# Minibinder variants against a MerR family regulator

The target was a MerR family transcriptional regulator from Pseudomonadota.

Target sequence: MSEYTALIHGVVVEENVDLNLIELCRASHAPVEQIHVWVVEGVLEPEGQTPTEWRFRGPSLRRARLAVRLTRDLDVNAAGVALALDLMDEIAGLRAKLQHLAVHEIDA

Starting minibinder sequence: MREYFEVMRRMTPRERVQARLGLHGFVREMRAQGIGDEGWDAFFDEHFEEVRLAVAPYVPSEEALEEFRESLRELVRFYIEVHR

Structure prediction before any mutation:
Amino acid sequence: MSEYTALIHGVVVEENVDLNLIELCRASHAPVEQIHVWVVEGVLEPEGQTPTEWRFRGPSLRRARLAVRLTRDLDVNAAGVALALDLMDEIAGLRAKLQHLAVHEIDA
Amino acid sequence: MREYFEVMRRMTPRERVQARLGLHGFVREMRAQGIGDEGWDAFFDEHFEEVRLAVAPYVPSEEALEEFRESLRELVRFYIEVHR
């Protein structure tokens, strides 16, 4: 039950995961070989020294699921997936900064 | 590879993109020069100064730099193997 409770909010768990390699493969529907490629390309950044020790935390499941869609549906290679995800993160960061600046401009 | 990812996680998304372009460029240049398994370690060492300068804000000591260097060497070795 506790394991199920941690997973019943798939979307929420997707943003705050802590999965090993096998669990990530199952949850993302990607084979181990694909996960290895995504690690070296920087799509995923696990903690741990070796594949058996890897822990995929934070947004890793969301990134893996988007990587699956980019690869399968748009034929984006792994290097392009890494670029796309990092650019999306940059855009999100810039939008947050602009929202902060808009608040401060109102005060001025 | 732990130390490598620890540094990458502290970088901004833009910095991570630049680092990955650097990694791909490094491997591409190595291959363009015909450097194989026996030569790539020396090639890595010759080109590490550029990497050191790029990661300096995130690697505050010489000891941490050496750990990062060896972690990056391990990543490059794995990258070459994965993309064989």
């Amino acid at each position: 039950m506790s394991e199920y409770t941690a997973l019943i909010h798939g979307v929420v768990v997707e943003e705050n995961v802590d999965l090993n390699l096998i669990e990530l493969c199952r949850a993302s529907h990607a084979p181990v070989e694909q996960i290895h490629v995504w690690v070296v390309e920087g799509v995923l950044e696990p903690e741990g020294q070796t594949p058996t020790e890897w822990r995929f935390r934070g947004p890793s499941l969301r990134r893996a699921r988007l990587a699956v869609r980019l690869t399968r549906d748009l034929d984006v290679n792994a290097a392009g997936v890494a670029l796309a995800l990092d650019l999306m993160d940059e855009i999100a960061g810039l939008r947050a900064k602009l929202q902060h600046l808009a608040v401060h401009e109102i005060d001025a | 590879m732990r130390e490598y990812f620890e540094v990458m996680r502290r970088m901004t998304p833009r910095e991570r993109v630049q680092a990955r372009l650097g990694l791909h460029g490094f491997v591409r240049e190595m291959r363009a020069q015909g450097i194989g398994d026996e030569g790539w370690d020396a090639f890595f060492d010759e080109h590490f100064e550029e990497v050191r300068l790029a990661v300096a804000p995130y690697v505050p000591s010489e000891e941490a730099l050496e750990e990062f260097r060896e972690s990056l060497r391990e990543l490059v070795r794995f990258y070459i193997e994965v993309h064989r």

All structures and binding outcomes here were predicted by computer, and none was measured.

## Round 1: F5R

Compared with the starting design, the predicted binding outcome for F5R was a large loss. F5, in the binder's first helix, had packed against target V39, E45 and P46, whereas the variant could not be placed reliably. A flexible, charged side chain probably made a poor substitute for the flat, nonpolar ring.

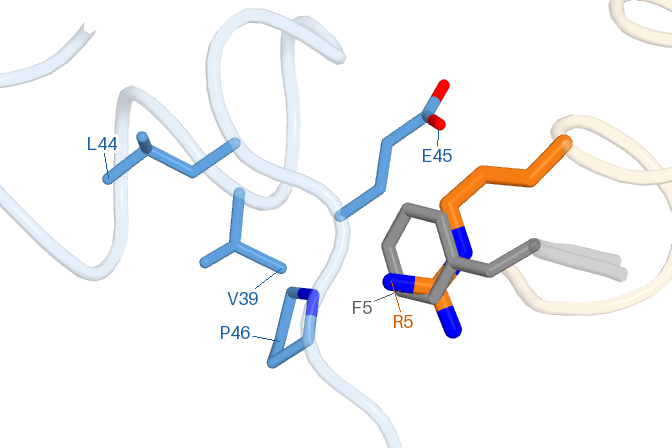
F5R, with the old side chain in gray, the new one in orange, and target V39, L44, E45 and P46 in blue. These views use one predicted model apiece and draw its polar contacts as dashes; the discussion ignores those that don't recur across predictions.

## Round 2: V82I

All told, the V82I variant was predicted to bind more weakly than the start. V82, in the binder's fourth helix, had rested against target V37 and V40, and no dependable pose emerged with isoleucine. Both side chains are branched and hydrophobic, so the loss suggested limited room for an extra carbon.

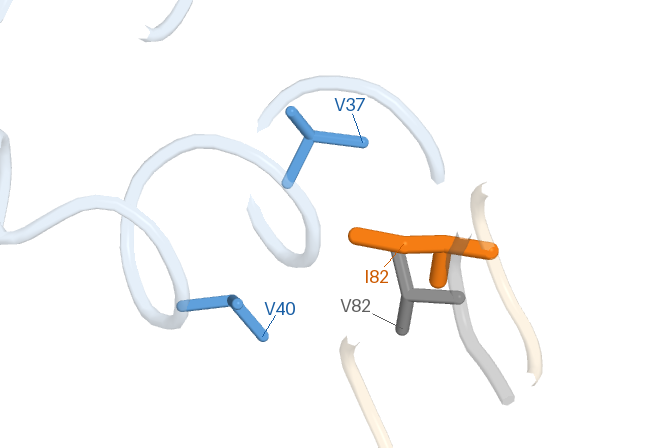
V82I beside target V37 and V40.

## Round 3: R20S

The outcome of R20S was a large loss of predicted binding. From the binder's second helix, R20 had hydrogen-bonded to the backbone of target E41, packed against A82 and formed a salt bridge with D86. The variant's placement was uncertain, but serine presumably lacked the reach and charge to do the same work.

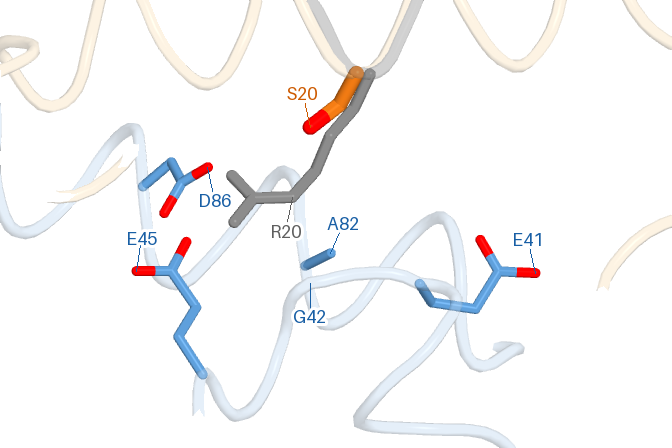
R20S laid onto the earlier pose, with target E41, G42, A82 and D86.

## Round 4: R2Y+E3T+R14N

With R2Y+E3T+R14N, computed affinity showed no real departure from the best design so far, and the replacements were not kept. Binder R2 had only grazed target G48 and Q49, as had E3 with target Q49 and R14 with target E90. None of the new residues made a lasting contact. Elsewhere, binder E6 came near the similarly charged target E47, and binder V17 lost its packing against target L83. The original side chains seemed to contribute little in this setting.

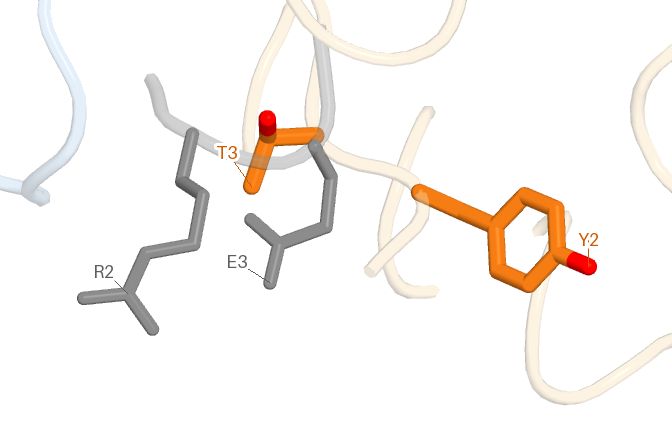
R2Y and E3T, with the old binder laid onto the new pose and no target residue near enough to draw.

## Round 5: F5W+R9V+V82F

F5W+R9V+V82F was strongly unfavorable for modelled binding. Besides altering the packing residues F5 and V82, it removed binder R9, which had hydrogen-bonded to the backbone of target E45. No trustworthy pose remained. Valine's side chain cannot make that bond, and the larger rings may have crowded the interface, but these effects could not be separated.

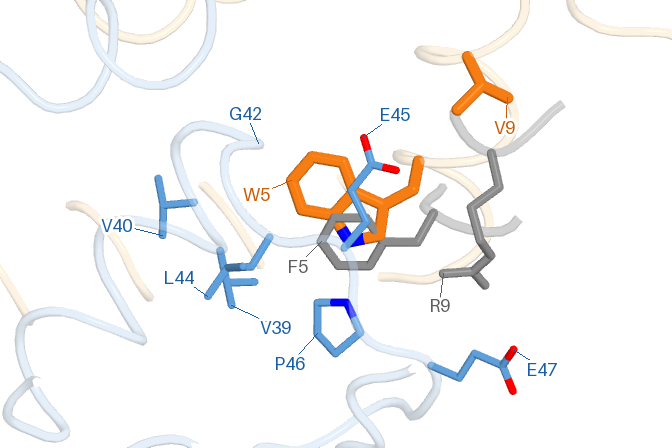
F5W and R9V near target V39, V40, E45 and P46.

## Round 6: R2M+R9E+R16Y

Predicted affinity following R2M+R9E+R16Y turned out far lower. The binder gave up the hydrogen-bonding R9 along with R2 and R16, the last of which had brushed target E45 and D86. The new arrangement was unresolved. Removing three arginines and adding a glutamate plausibly suited this acidic surface poorly, though no single replacement could be blamed.

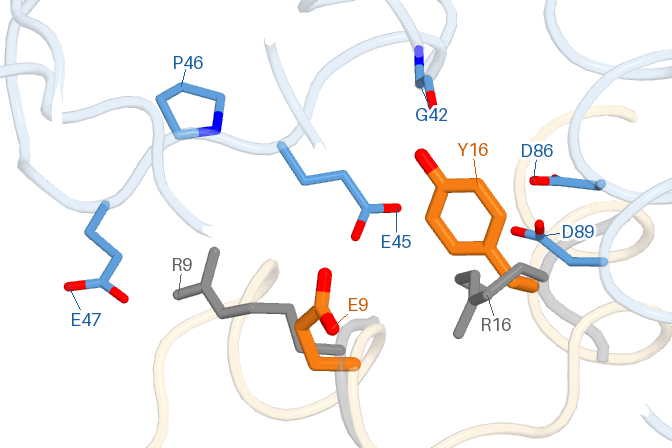
R9E and R16Y laid onto the earlier pose, with target E45, E47, D86 and D89.

## Round 7: F78I

Against the best design so far, still the start, F78I gave a loss in predicted binding. F78, in the binder's fourth helix, had lain against target H36, V40 and W54. The variant had no convincing pose. Isoleucine kept the hydrophobic character but probably could not span that partly aromatic patch as the ring had.

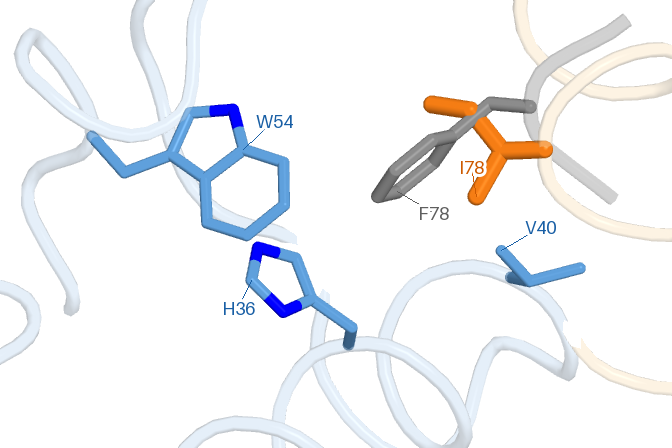
F78I beside target H36, V40 and W54.

## Round 8: R16P

Overall, the R16P variant was expected to bind far more weakly. Binder R16 had made only glancing contact with target E45 and D86, and the variant could not be positioned with confidence, so contacts alone did not explain the drop. Proline lacks a backbone amide hydrogen and may have distorted the second helix, while the lost positive charge may also have mattered.

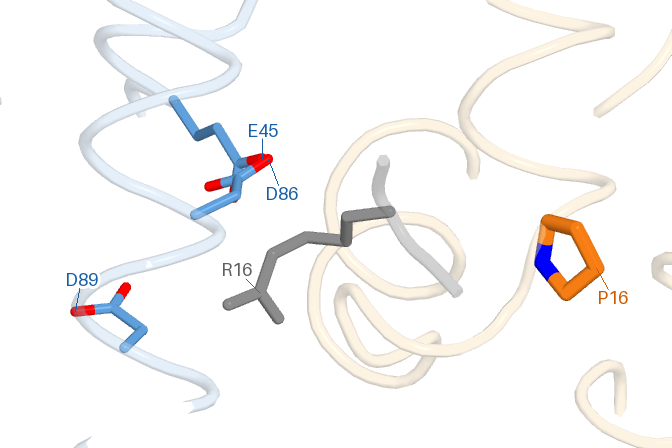
R16P laid onto the earlier pose, with target E45, D86 and D89.

## Round 9: H83F

The result of H83F was a loss of computed binding. H83, near the end of the binder's fourth helix, had hydrogen-bonded to target E41. The variant's contacts were uncertain, but a phenyl ring has no hydrogen-bond donor and likely deprived that glutamate of a polar partner.

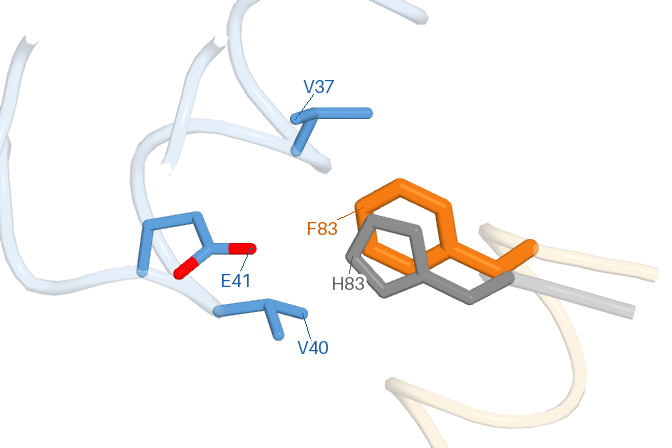
H83F beside target V37, V40 and E41.

## Round 10: R9K+L75F+F78D

R9K+L75F+F78D brought a steep decline in predicted affinity from the best design so far. Binder L75 and F78 had both packed against target V40, while R9 had bonded to the target backbone. The variant yielded no reliable complex. Aspartate on a hydrophobic patch was a plausible cause, as was lysine's different hydrogen-bonding geometry, but the round isolated none of the replacements.

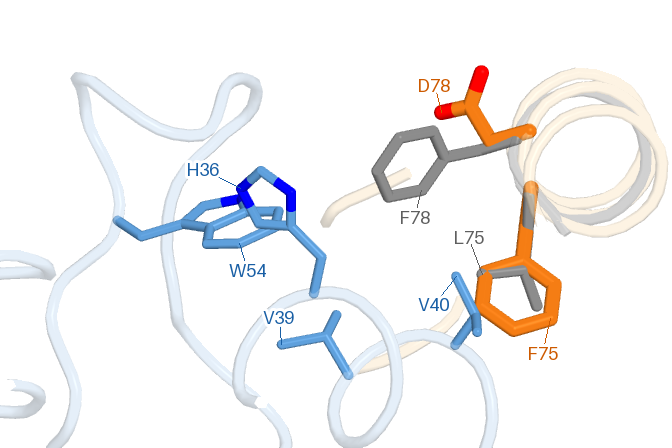
F78D and L75F laid onto the earlier pose, with target H36, V39, V40 and W54.

## Round 11: R20T

R20T was highly unfavorable for predicted binding. No clear pose replaced the one in which binder R20 had reached target E41, A82 and D86. Like serine, threonine offered a short, neutral side chain with a hydroxyl, suggesting that polarity alone was insufficient here.

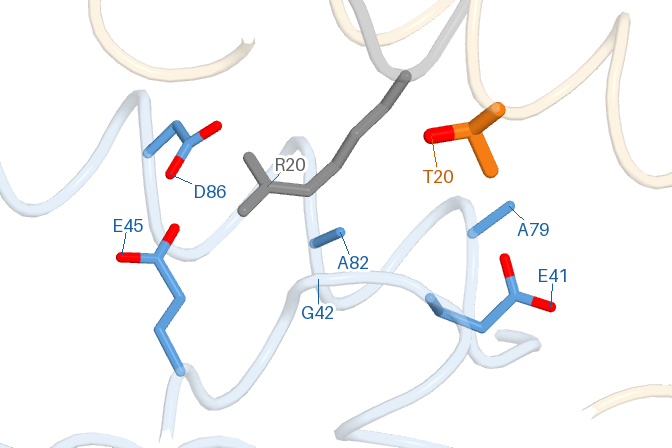
R20T near target E41, G42, A82 and D86.

## Round 12: R9Y

Modelled affinity after R9Y came out much lower. The hydrogen bond from binder R9 to the backbone of target E45 gave way to an uncertain pose. This single replacement showed that the position mattered on its own. Tyrosine can donate a hydrogen bond, but probably matched neither arginine's flexible reach nor its attraction to the acidic loop.

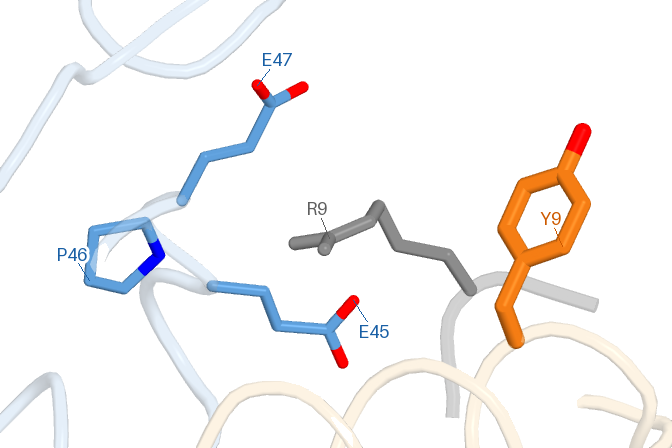
R9Y beside target E45, P46 and E47.

## Round 13: R20E

Relative to the best design so far, the computed binding outcome for R20E was a large loss. Where binder R20 had paired with target D86 and the E41 backbone, glutamate gave no credible pose. Its negative charge may have been repelled, although the large losses with serine and threonine suggested that removing arginine was damaging enough.

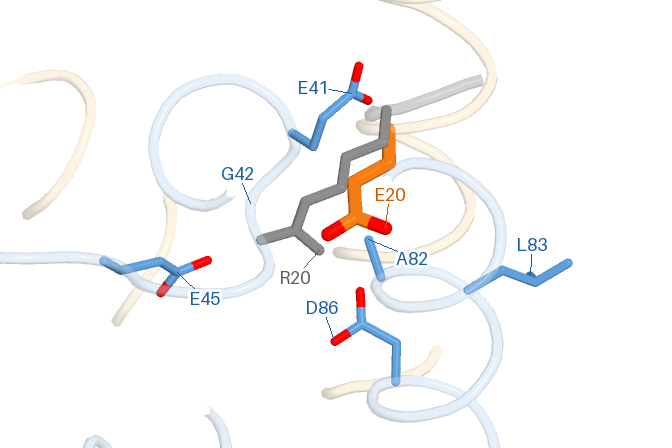
R20E laid onto the earlier pose, with target E41, E45, A82 and D86.

## Round 14: M1R+R16N+V82M

Taken as a whole, M1R+R16N+V82M was predicted to bind far more weakly. Binder M1 had packed against target W54, R16 had skimmed target E45 and D86, and V82 had met target V37 and V40. The new contacts could not be established. Crowding at binder position 82 would fit the earlier results, but the other replacements could also have contributed.

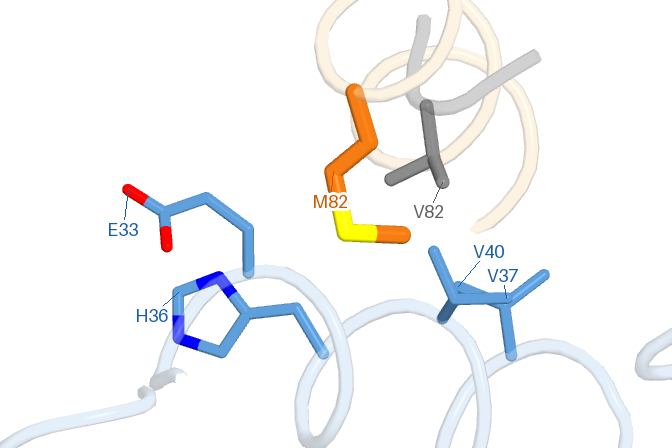
V82M beside target E33, H36, V37 and V40.

## Round 15: P13L

The outcome of P13L was a gain in predicted binding. At the start of the binder's second helix, proline had packed only against target E90, whereas leucine reached D86 as well. Its longer side chain probably covered more of the nonpolar portions of those acidic residues, outweighing the lost contact between binder V17 and target L83. P13L was carried forward.

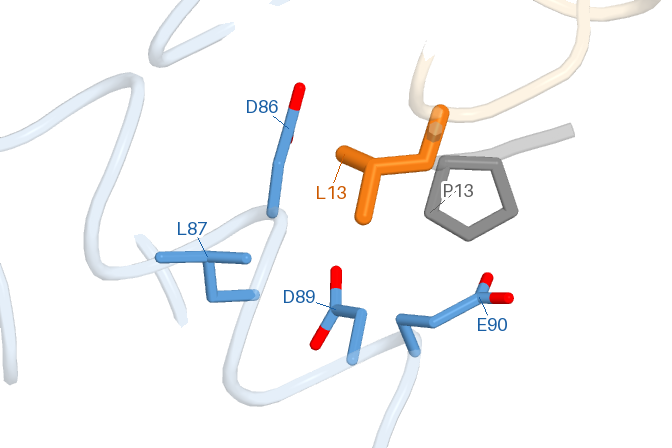
P13L beside target D86, L87, D89 and E90.

## Round 16: R2S+W40F+L75I

R2S+W40F+L75I improved computed affinity over the P13L design. Binder S2 hydrogen-bonded to target Q49, which arginine had hardly touched. Position 40, in the binder's third helix, made no persistent target contact before or after. Binder I75 only grazed target V40, where leucine had packed, and binder V82 gained contact with target H36. The new hydrogen bond may have helped, but the credit could not be divided. All three replacements were kept.

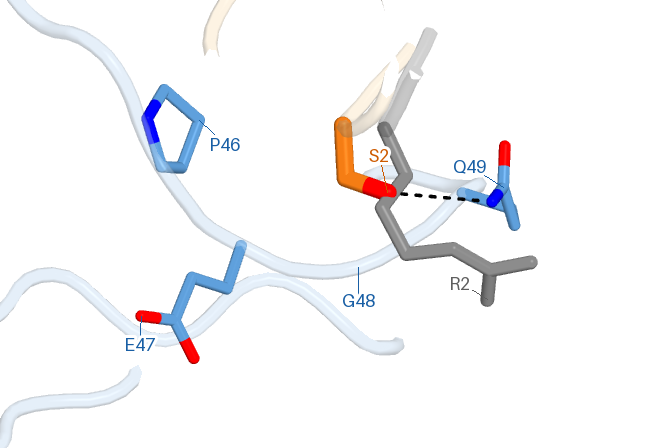
R2S beside target P46, E47, G48 and Q49.

## Round 17: F5N

F5N was very unfavorable for modelled binding and was not kept. The packing of binder F5 against target V39, E45 and P46 gave way to an ill-defined complex. With both asparagine and arginine faring badly, this site appeared to need a broad nonpolar face.

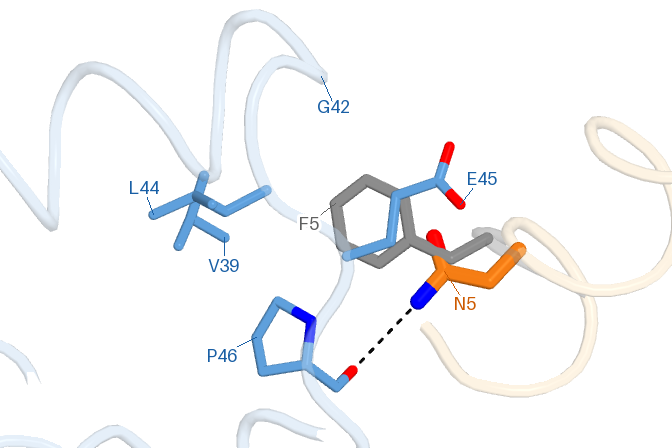
F5N near target V39, L44, E45 and P46.

## Round 18: I75F

Predicted affinity following I75F turned out higher, and the replacement was kept. Binder F75 packed against target V40, which isoleucine had scarcely reached, so the ring probably filled the space better. New hydrogen bonds also joined the binder's S2 backbone to target Q49, binder R9 to the target's P46 backbone, and binder Y79 to target E41. The result suggested that the loss in round 10 came from R9K or F78D, although the surrounding sequence differed.

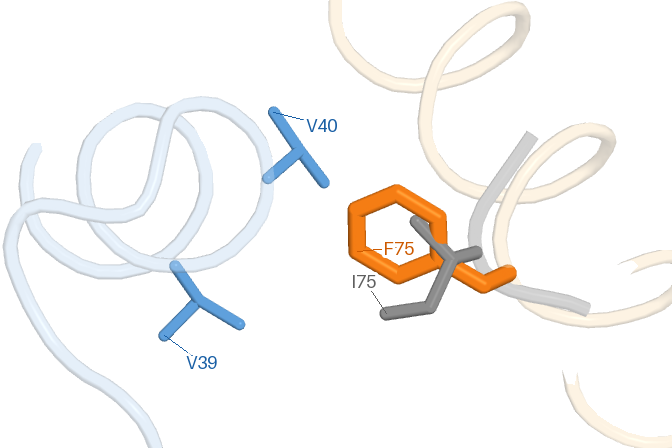
I75F beside target V39 and V40.

## The best design and what the target favored

The best design overall carried R2S+P13L+W40F+L75F and was predicted to bind far better than the start, with a confidently modelled interface.

Final sequence: MSEYFEVMRRMTLRERVQARLGLHGFVREMRAQGIGDEGFDAFFDEHFEEVRLAVAPYVPSEEALEEFRESLREFVRFYIEVHR

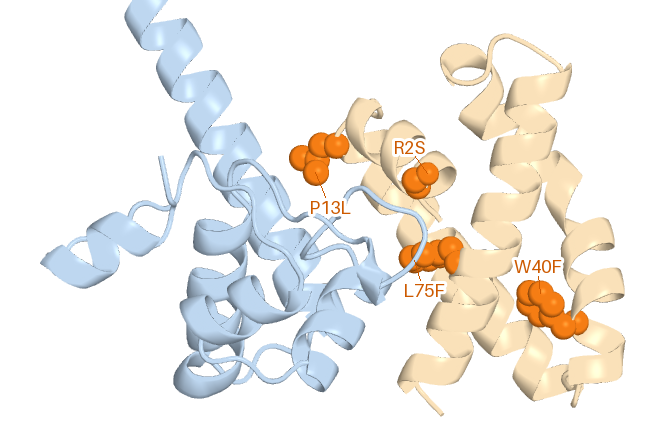
The whole final complex, with the target in pale blue, the binder in pale orange and side chains that differ from the start as orange spheres.

The predictions favored a hydrophobic cluster around target V40, built from aromatic binder residues F75, F78 and Y79 and a compact V82, with F78 also reaching target H36 and W54. Beside it, binder H24, Y79 and H83 supplied hydrogen bonds to target E41.

Along the target's loop from E45 to Q49, the preferred binder had phenylalanine at 5 for packing and arginine at 9 for backbone hydrogen bonds, while its first three residues bonded to Q49. Facing target D86 and E90, leucine did better than proline at binder position 13. Arginine was favored at 16 and 20. In the final model, R16 held the salt bridge to target D86, and R20 bonded to the backbone of target G42.

The predictions argued against polar replacements for binder F5, removing R9 or R20, proline at 16, giving up the ring at 78, enlarging V82, and losing the hydrogen-bonding group at 83.